Designing a nanobody against a KilA-N domain-containing protein from Trichomonas vaginalis

Our target is a KilA-N domain-containing protein from Trichomonas vaginalis, and the binder is a nanobody, a single antibody domain that reaches its target mainly through three loops, CDR1, CDR2 and CDR3. Residues are numbered sequentially along each chain as shown, not by an antibody scheme.

Target sequence: MEKKLQAKDKSLQKRIPRSVPKGKEKNYKYMIYTEEMENEEDRDMVMLHLVRRNNKSFYDLAKIYKSDRNWFYRENLPISMTPNEDVKQIVQDTLPQTHYDIKGCTILTFKEDLPLLKEKITEYFDNFKQAE

Starting nanobody, our first template: DVQLVESGGGLVQPGGSLRLSCAASGDTIFISAMGWYRQAPGKQRELVATIGYSGSTNYADSVKGRFTISRDNAKNTVYLQMNSLRPEDTAVYYCNAQKLRVDVPRLDYWGQGTLVTVSS

Folding the sequences together gives this model.
């Protein structure tokens, strides 16, 4: 019992970075969440919504983040990243033009394409960390 | 623009079979559902069968068990196998394709039709 309380206290104390320089903070979160199509005949398709938020503004998405609509998530991203534009480019480089439509921060695609897109998007985010 | 080209219609005796084909071409981004409708003289156009991108199907009651819809997504082509044809199946058969885009109303595209006549 007492060991659990002490471990929790230590975890809280270590959450705040002590030496992060100003202007280099990694305080952005990125999520791609799904929306089901309204019509039954379109159930083979899905909309993907691309959102980047700082830590304070991400609170509005908490319900989606905790739900099965949360398809892809990363945190601690630097402000220098442009994930929305890069993810859109990945979709265009990965899928034939007959398999997607993009407007603003919304991507319409087929559910069967999601595993490949997730693989490529995951690779992008993993490789970005290595280059920093 | 989507262009739909039907083929396979003709004259057949009762109990016979025909296979209709419809190929979509042009701007075929997001052809979601494809299907067949028919219109007999003096009647309204009615649904025969539809098929979604993943192969889910829907049939009019009057054709269940006799007609089979199928789809080749690589060719953007839909097929209707019509077996055990009856005189009441006589109609012009129209191909339909539905196209989706982000924040745009669904668009329906229609072929010019192919005549199926079932007569002795």

Nothing here was measured in a laboratory: the structures and the effects on binding are all computational predictions.

We begin in CDR3 with L100Y. In the template, the binder's Leu100 rests against Asp42 and Met45 of the target, an oily side chain with one oily and one acidic neighbor. Against the template, the L100Y mutant is predicted to tie on affinity, so the template stays as it is. The new Tyr100 keeps both neighbors, adds the target's Met37, and forms a hydrogen bond to Asp42. Elsewhere, the binder's Ile29 lets go of the target's Thr98. Perhaps that small loss offsets the gain, but the contacts alone don't settle it.

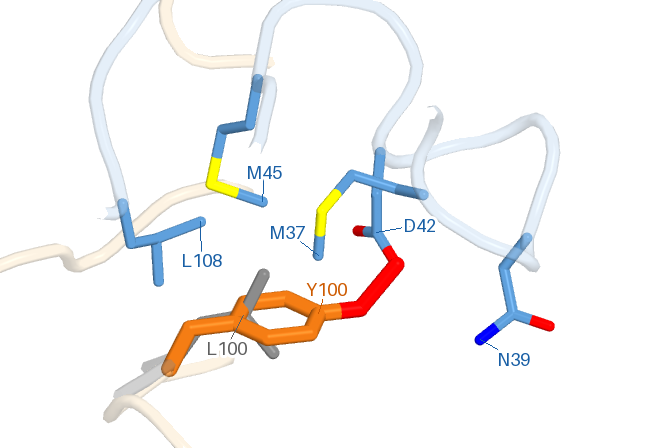
Close-up of L100Y, with the old side chain in gray, the new one in orange and the target's Met37, Asn39, Asp42, Met45 and Leu108 in blue. Dashes in these pictures mark polar contacts in a single prediction; the discussion ignores those that don't recur across predictions.

The next mutant is F30I/K99A. Phe30, in CDR1, lies against the target's Met45, His99, Tyr100, Asp101, Leu108, Thr109 and Phe110, and its backbone hydrogen-bonds with the backbone of Thr98. Lys99, in CDR3, has no steady contact with the target. The binder bearing F30I/K99A is predicted to stick to the target far better than the template, and it becomes the new template. Ile30 still covers Met45, His99, Tyr100, Leu108 and Phe110, though the backbone pairing with Thr98 is gone. Ala99 touches nothing, as Lys99 did. Around them, the binder's Thr28 now meets Gln97 and its Tyr53 meets Asp44, while Ile29 loses Thr98. A plausible reading is that a smaller oily side chain suits this mostly oily patch, but the two mutations arrive together and we can't divide the credit.

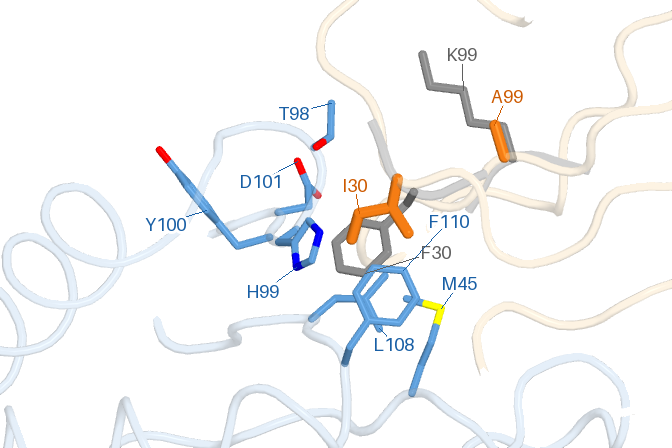
Close-up of F30I/K99A with the target's Met45, Thr98, His99, Tyr100, Asp101, Leu108 and Phe110.

Now we return to position 100, on the new template, with N58K/L100Y. Asn58, in CDR2, has no steady contact with the target. Leu100 still sits on Asp42 and Met45. For the binder carrying N58K/L100Y, the predicted association with the target is favored over the template, and both mutations are carried forward. Lys58 makes no steady contact either. Tyr100 again reaches Met37, Asp42 and Met45 and hydrogen-bonds to Asp42. In exchange, the binder's Val102 loses Leu108, and its Arg106 keeps its salt bridge with Glu41 but loses the one with Asp42. Tyrosine likely suits this spot because it offers a ring to the methionines and a polar group to the aspartate. Still, L100Y alone made no difference on the starting design, so how much Lys58 contributes stays open.

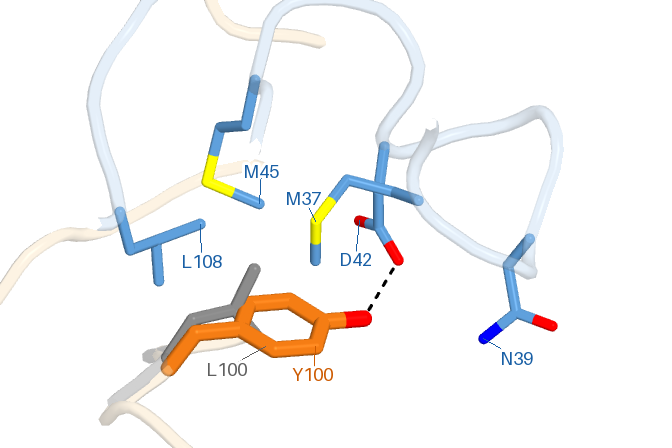
Close-up of L100Y, from the N58K/L100Y mutant, with the target's Met37, Asn39, Asp42, Met45 and Leu108.

The next mutant is A33T/V102A. Ala33, in CDR1, has no steady contact with the target. Val102, in CDR3, lies against the target's Asp101, Lys103 and Thr106, and its backbone hydrogen-bonds to Asp101. Against the template, the A33T/V102A mutant is predicted to lose on affinity by a wide margin, and the template stays. The model finds no placement of this binder that we can trust, so there are no new contacts to read. Alanine is smaller than valine and would probably cover less of the target, but Thr33 could be at fault just as well.

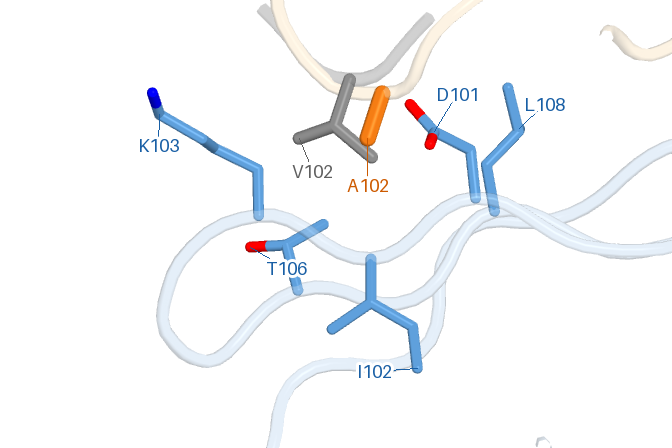
Close-up of V102A, from the A33T/V102A mutant, with the target's Asp101, Ile102, Lys103, Thr106 and Leu108.

I31T is a single mutation in CDR1. Ile31 only grazes the target's Phe110. The binder bearing I31T is predicted to stick to the target far worse than the template, which is kept. Thr31 grazes Phe110 just as lightly. The neighbors barely shift: Thr28 picks up the target's Thr98, and Tyr53 loses its packing on Asp44. These contacts don't explain so large a drop. Threonine is more polar than isoleucine, and that may matter within the loop itself, but this is a guess.

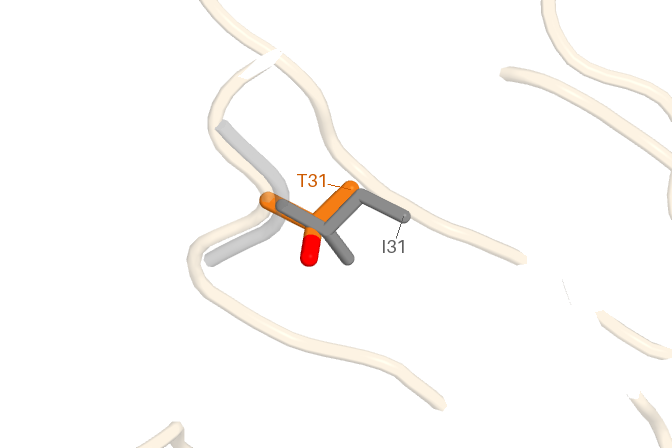
Close-up of I31T, where no target residue is close enough to be drawn.

Y100D goes back to CDR3. The template's Tyr100 touches Met37, Asp42 and Met45 and hydrogen-bonds to Asp42. For the binder carrying Y100D, the predicted association with the target is strongly disfavored relative to the template, so Tyr100 remains. No reliable placement comes out of the model. The likely reason is charge: an aspartate here would face the target's own Asp42, and like charges repel.

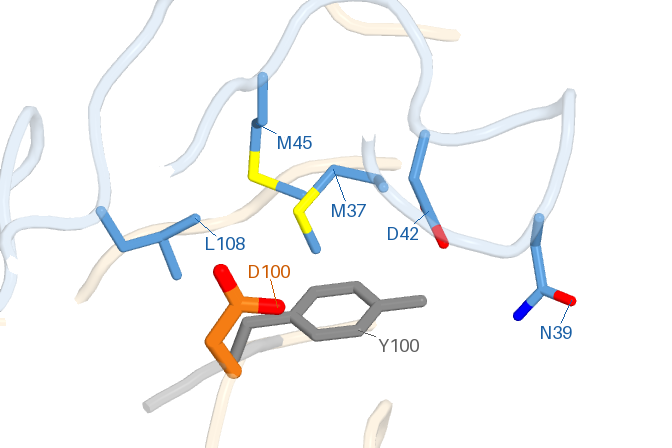
Close-up of Y100D, laid onto the earlier design's pose, with the target's Met37, Asn39, Asp42, Met45 and Leu108.

Next comes I29V/Y53V. Ile29, in CDR1, brushes the target's Thr98. Tyr53, in CDR2, is much busier: it packs on Asp44, Phe110 and Glu112, hydrogen-bonds to His99 and Glu112, and its backbone hydrogen-bonds to Asp44. Against the template, the I29V/Y53V mutant is predicted to lose heavily on affinity, and neither mutation is kept. Val29 still only brushes the target, at Gln97 and Thr98. Val53 keeps Phe110 and Glu112 but none of the hydrogen bonds. The binder's Ser32 and Ser54 also lose hydrogen bonds, to Asp42 and Asp44, and Tyr100 lets go of Met37; one new hydrogen bond appears, from Asn76 to Thr98. Valine has no polar group to replace tyrosine's, which probably hurts, though Val29 shares the mutant.

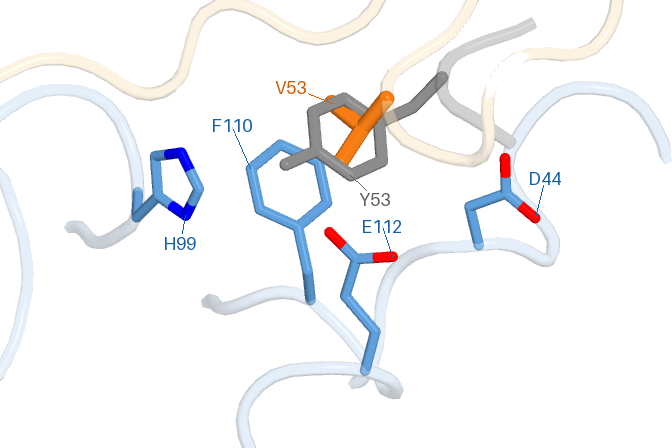
Close-up of Y53V, from the I29V/Y53V mutant, with the target's Asp44, His99, Phe110 and Glu112.

T28V/V102W touches two loops. Thr28, in CDR1, leans on the target's Gln97. Val102 sits on Asp101, Lys103 and Thr106, with its backbone hydrogen-bonded to Asp101. The binder bearing T28V/V102W is predicted to stick to the target far worse than the template, which stands. Neither new side chain can be placed with confidence. Tryptophan is far bulkier than valine and may simply not fit where valine does, but we can't separate it from Val28.

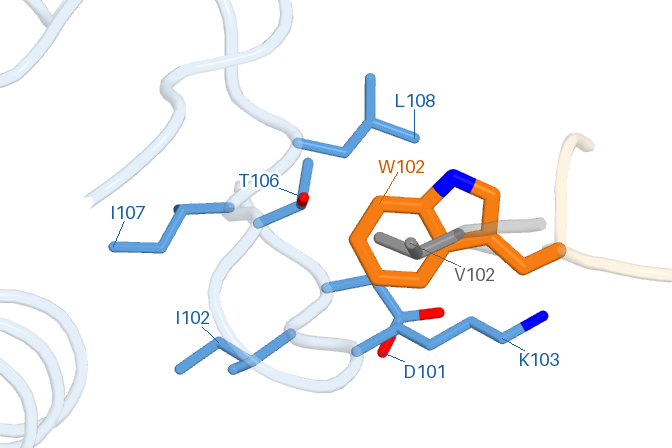
Close-up of V102W, from the T28V/V102W mutant, with the target's Asp101, Ile102, Lys103, Thr106, Ile107 and Leu108.

The next mutant is I31Y/Y53K. Ile31 grazes Phe110, and Tyr53 holds the contacts we have just met, with Asp44, His99, Phe110 and Glu112. For the binder carrying I31Y/Y53K, the predicted association with the target is strongly disfavored relative to the template, and we leave both positions alone. Again the model offers no dependable pose. Lysine could in principle attract the acidic residues here, but it has no ring to set against Phe110, which may be part of the cost. Tyr31 could be another part.

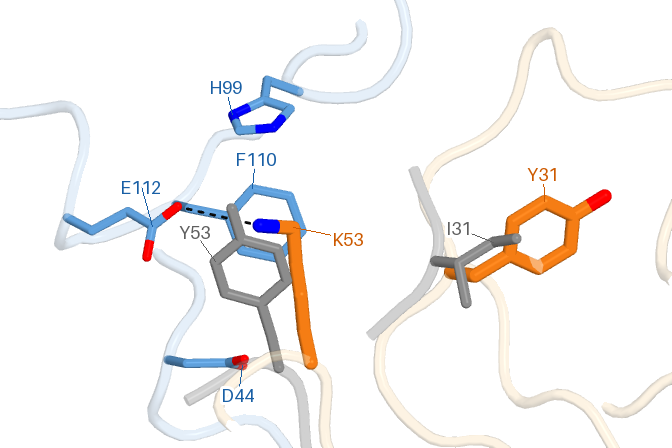
Close-up of Y53K and I31Y with the target's Asp44, His99, Phe110 and Glu112.

G52T is a single mutation in CDR2. Gly52 has no side chain beyond a hydrogen and only skims the target's Asp44. Against the template, the G52T mutant is predicted to win on affinity, and Thr52 joins the template. The new side chain packs on Glu41, while the neighboring Tyr53 gives up its hydrogen bond to His99 and keeps the one to Glu112. The simplest inference is that threonine supplies a small surface where glycine has none, and that this outweighs the lost hydrogen bond.

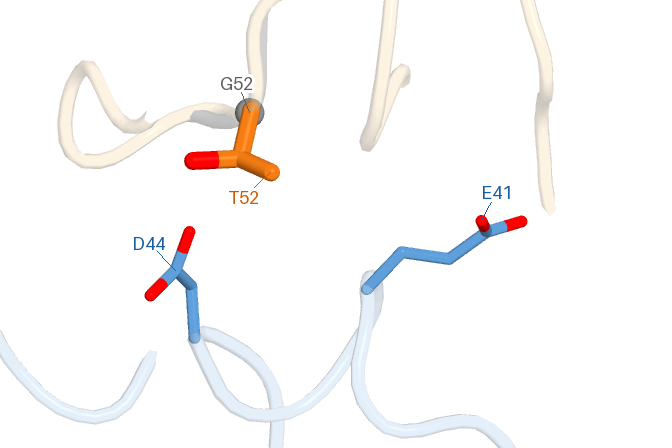
Close-up of G52T with the target's Glu41 and Asp44.

Now I30N/S32V, both in CDR1. Ile30 lies on Met45, His99, Leu108, Thr109 and Phe110 of the target. Ser32 hydrogen-bonds to Asp42 and packs on Met45. The binder bearing I30N/S32V is predicted to stick to the target far worse than the template, so both old residues stay. No trustworthy pose emerges. The swap puts a polar side chain against an oily patch and an oily one beside an aspartate, and both changes look unfavorable. Which one matters more, we can't tell.

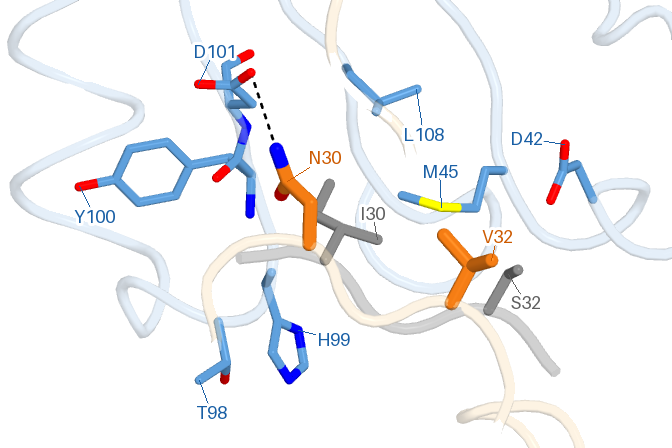
Close-up of I30N/S32V with the target's Asp42, Met45, Thr98, His99, Tyr100, Asp101 and Leu108.

T28D takes up position 28 by itself. Thr28 packs on the target's Gln97. For the binder carrying T28D, the predicted association with the target is strongly disfavored relative to the template, which doesn't change. Asp28 now has only a faint touch on Gln97. Aspartate brings a negative charge, and no positive partner shows up among its contacts, so the charge probably goes unpaid. One weakened contact, though, seems little to account for so large a loss.

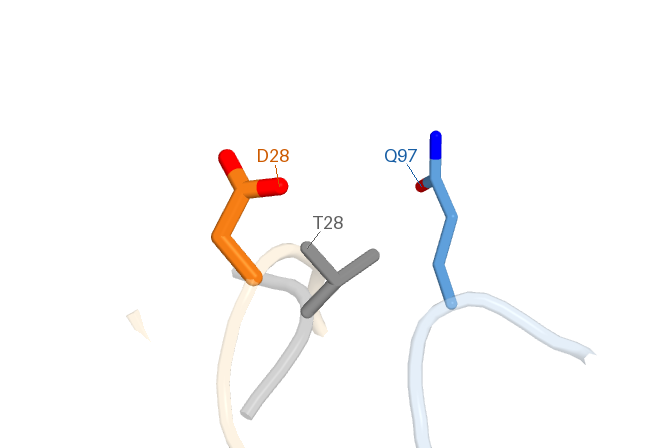
Close-up of T28D with the target's Gln97.

Y53W/Y100N changes two tyrosines at once. Tyr53 packs on Asp44, Phe110 and Glu112, hydrogen-bonds to Glu112, and its backbone hydrogen-bonds to Asp44. The binder's Tyr100 holds Met37, Asp42 and Met45. Against the template, the Y53W/Y100N mutant is predicted to lose badly on affinity, and the tyrosines stay. Here the whole binder settles differently on the target. Trp53 now lies on Met45, His99, Tyr100, Asp101, Leu108 and Phe110, much of the patch that Ile30 covers in the template, and Asn100 rests on Glu38. Perhaps the large oily tryptophan is drawn to that patch, but with the pose changed and two mutations present, neither can be blamed alone.

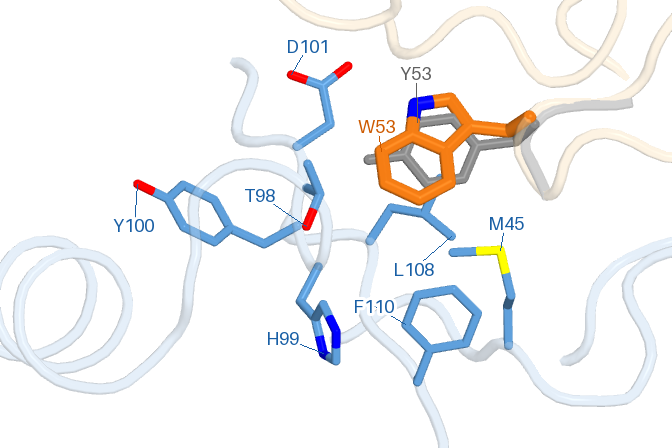
Close-up of Y53W, from the Y53W/Y100N mutant, with the old binder laid onto the new pose and the target's Met45, Thr98, His99, Tyr100, Asp101, Leu108 and Phe110.

T52S/R106V works around one target residue, Glu41. Thr52 packs on it, and Arg106, in CDR3, forms a salt bridge with it. The binder bearing T52S/R106V is predicted to stick to the target far worse than the template, and both mutations are dropped. The model can't place the new side chains reliably. Valine carries no charge and can't form that salt bridge, which is a likely part of the loss; the share due to Ser52 is unknown.

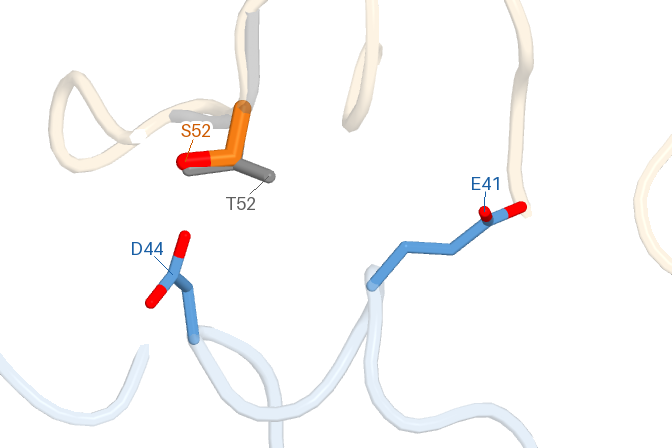
Close-up of T52S, from the T52S/R106V mutant, laid onto the earlier design's pose, with the target's Glu41 and Asp44.

Next is I31E/R101Q. Ile31 grazes Phe110. Arg101, in CDR3, packs on the target's Asp101 and forms a salt bridge with it. For the binder carrying I31E/R101Q, the predicted association with the target is strongly disfavored relative to the template, which we keep. There is no firm pose to inspect. Glutamine is uncharged, so the salt bridge to Asp101 can't form, and that probably costs something. Glu31 also puts a charge where an oily residue was, so the blame may be shared.

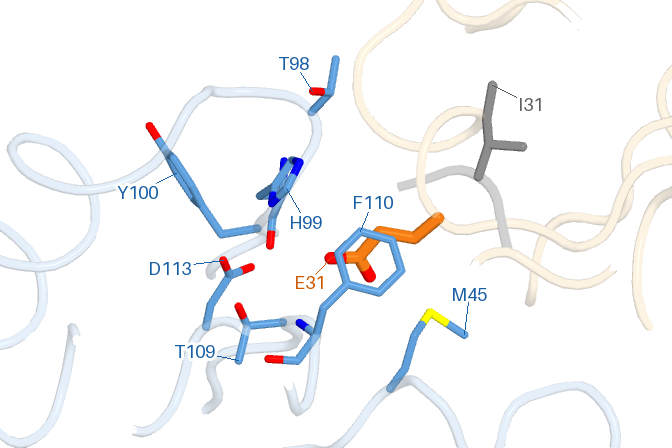
Close-up of I31E, from the I31E/R101Q mutant, laid onto the earlier design's pose, with the target's Met45, Thr98, His99, Tyr100, Thr109, Phe110 and Asp113.

I30F/A33V brings phenylalanine back to position 30. Ile30 covers Met45, His99, Leu108, Thr109 and Phe110; Ala33 has no steady contact. Against the template, the I30F/A33V mutant is predicted to lose on affinity, and by a lot, so Ile30 and Ala33 remain. Yet Phe30 keeps every one of those contacts and adds the target's Tyr100, Val33 packs on Glu41, and the binder's Asp103 gains Lys103. More contacts, then, and a worse prediction: the list doesn't explain it. Extra bulk at either position may strain the fit.

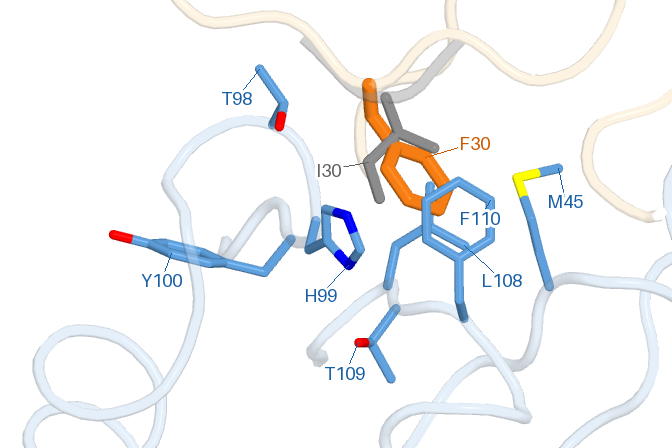
Close-up of I30F, from the I30F/A33V mutant, with the target's Met45, Thr98, His99, Tyr100, Leu108, Thr109 and Phe110.

I30F/Y100L restores two side chains from the starting design. Ile30 covers its oily patch, and the binder's Tyr100 holds Met37, Asp42 and Met45, with its hydrogen bond to Asp42. The binder bearing I30F/Y100L is predicted to stick to the target far worse than the template, which is unchanged. Phe30 adds Thr98 and Tyr100 of the target to its contacts. Leu100 keeps Asp42 and Met45 but loses Met37 and the hydrogen bond. Arg106 gains Asn39 and a salt bridge with Asp42, and Asp103 gains Lys103. Leucine can't make tyrosine's hydrogen bond, which may count here, but Phe30 is again a possible culprit.

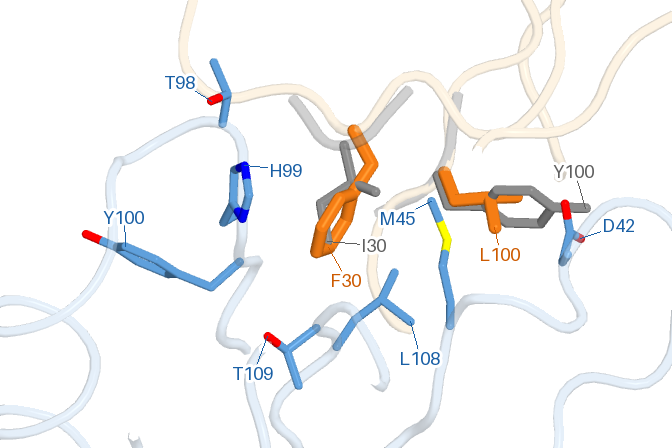
Close-up of I30F/Y100L with the target's Asp42, Met45, Thr98, His99, Tyr100, Leu108 and Thr109.

V102T tests position 102 by itself. Val102 packs on Asp101, Lys103 and Thr106 of the target, and its backbone hydrogen-bonds to Asp101. For the binder carrying V102T, the predicted association with the target is strongly disfavored relative to the template, and Val102 stays. Thr102 keeps the backbone hydrogen bond, adds another to Asp101 and touches Leu108, but loses Lys103 and Thr106. The binder's Asp103 even gains a salt bridge with Lys103. Threonine is close to valine in size but more polar, so the likely cost is the lost oily surface, which the new polar contacts don't seem to repay.

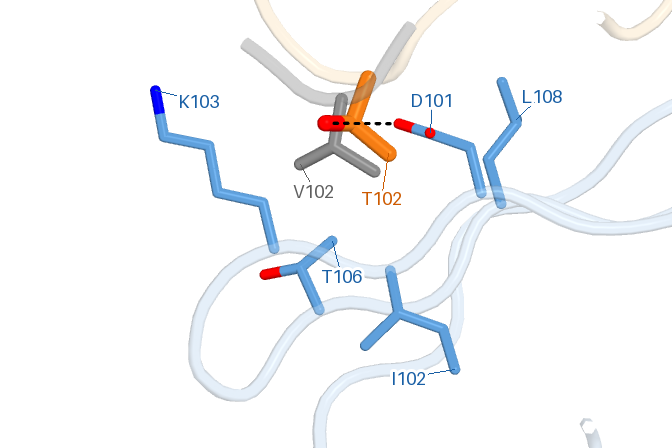
Close-up of V102T with the target's Asp101, Ile102, Lys103, Thr106 and Leu108.

That leaves the G52T mutant as the best design overall, predicted to bind far better than the starting nanobody. It carries F30I, G52T, N58K, K99A and L100Y.

Final design: DVQLVESGGGLVQPGGSLRLSCAASGDTIIISAMGWYRQAPGKQRELVATITYSGSTKYADSVKGRFTISRDNAKNTVYLQMNSLRPEDTAVYYCNAQAYRVDVPRLDYWGQGTLVTVSS

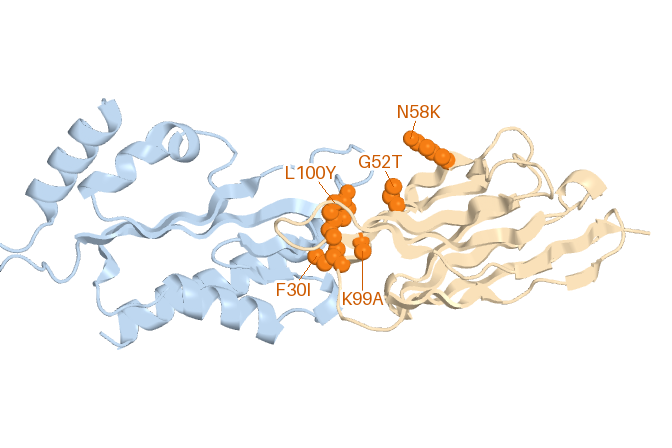
The whole final complex, with the target in pale blue, the binder in pale orange and the side chains that differ from the start as orange spheres.

So what does this target want from a binder? In CDR1, the predictions favor a compact oily residue at position 30, against Met45, His99, Leu108, Thr109 and Phe110. Isoleucine does best; phenylalanine and asparagine fare worse, though always alongside another mutation. Keep Ile31 and Thr28 too: I31T and T28D each fail alone, even though the contacts don't fully say why.

In CDR2, a small threonine at 52 is favored over glycine, on its own evidence. Tyrosine at 53 combines a ring for Phe110 with a hydrogen bond to Glu112, and valine, lysine and tryptophan all do worse there, each in a double mutant.

In CDR3, position 100 wants a tyrosine, facing Met37, Met45 and Asp42. Its gain over leucine is less certain, but a negative charge there is clearly disfavored. Position 102 wants valine: threonine fails alone, and alanine and tryptophan fail in company.

The target's acidic residues, Glu41 and Asp101, are met by Arg106 and Arg101, and the predictions favor keeping both positive charges, although each was removed only together with another change. Lys58 and Ala99 belong to the best design without touching the target, so their value is unproven. Above all, don't just count contacts: several mutants gain some and are still predicted to bind far worse.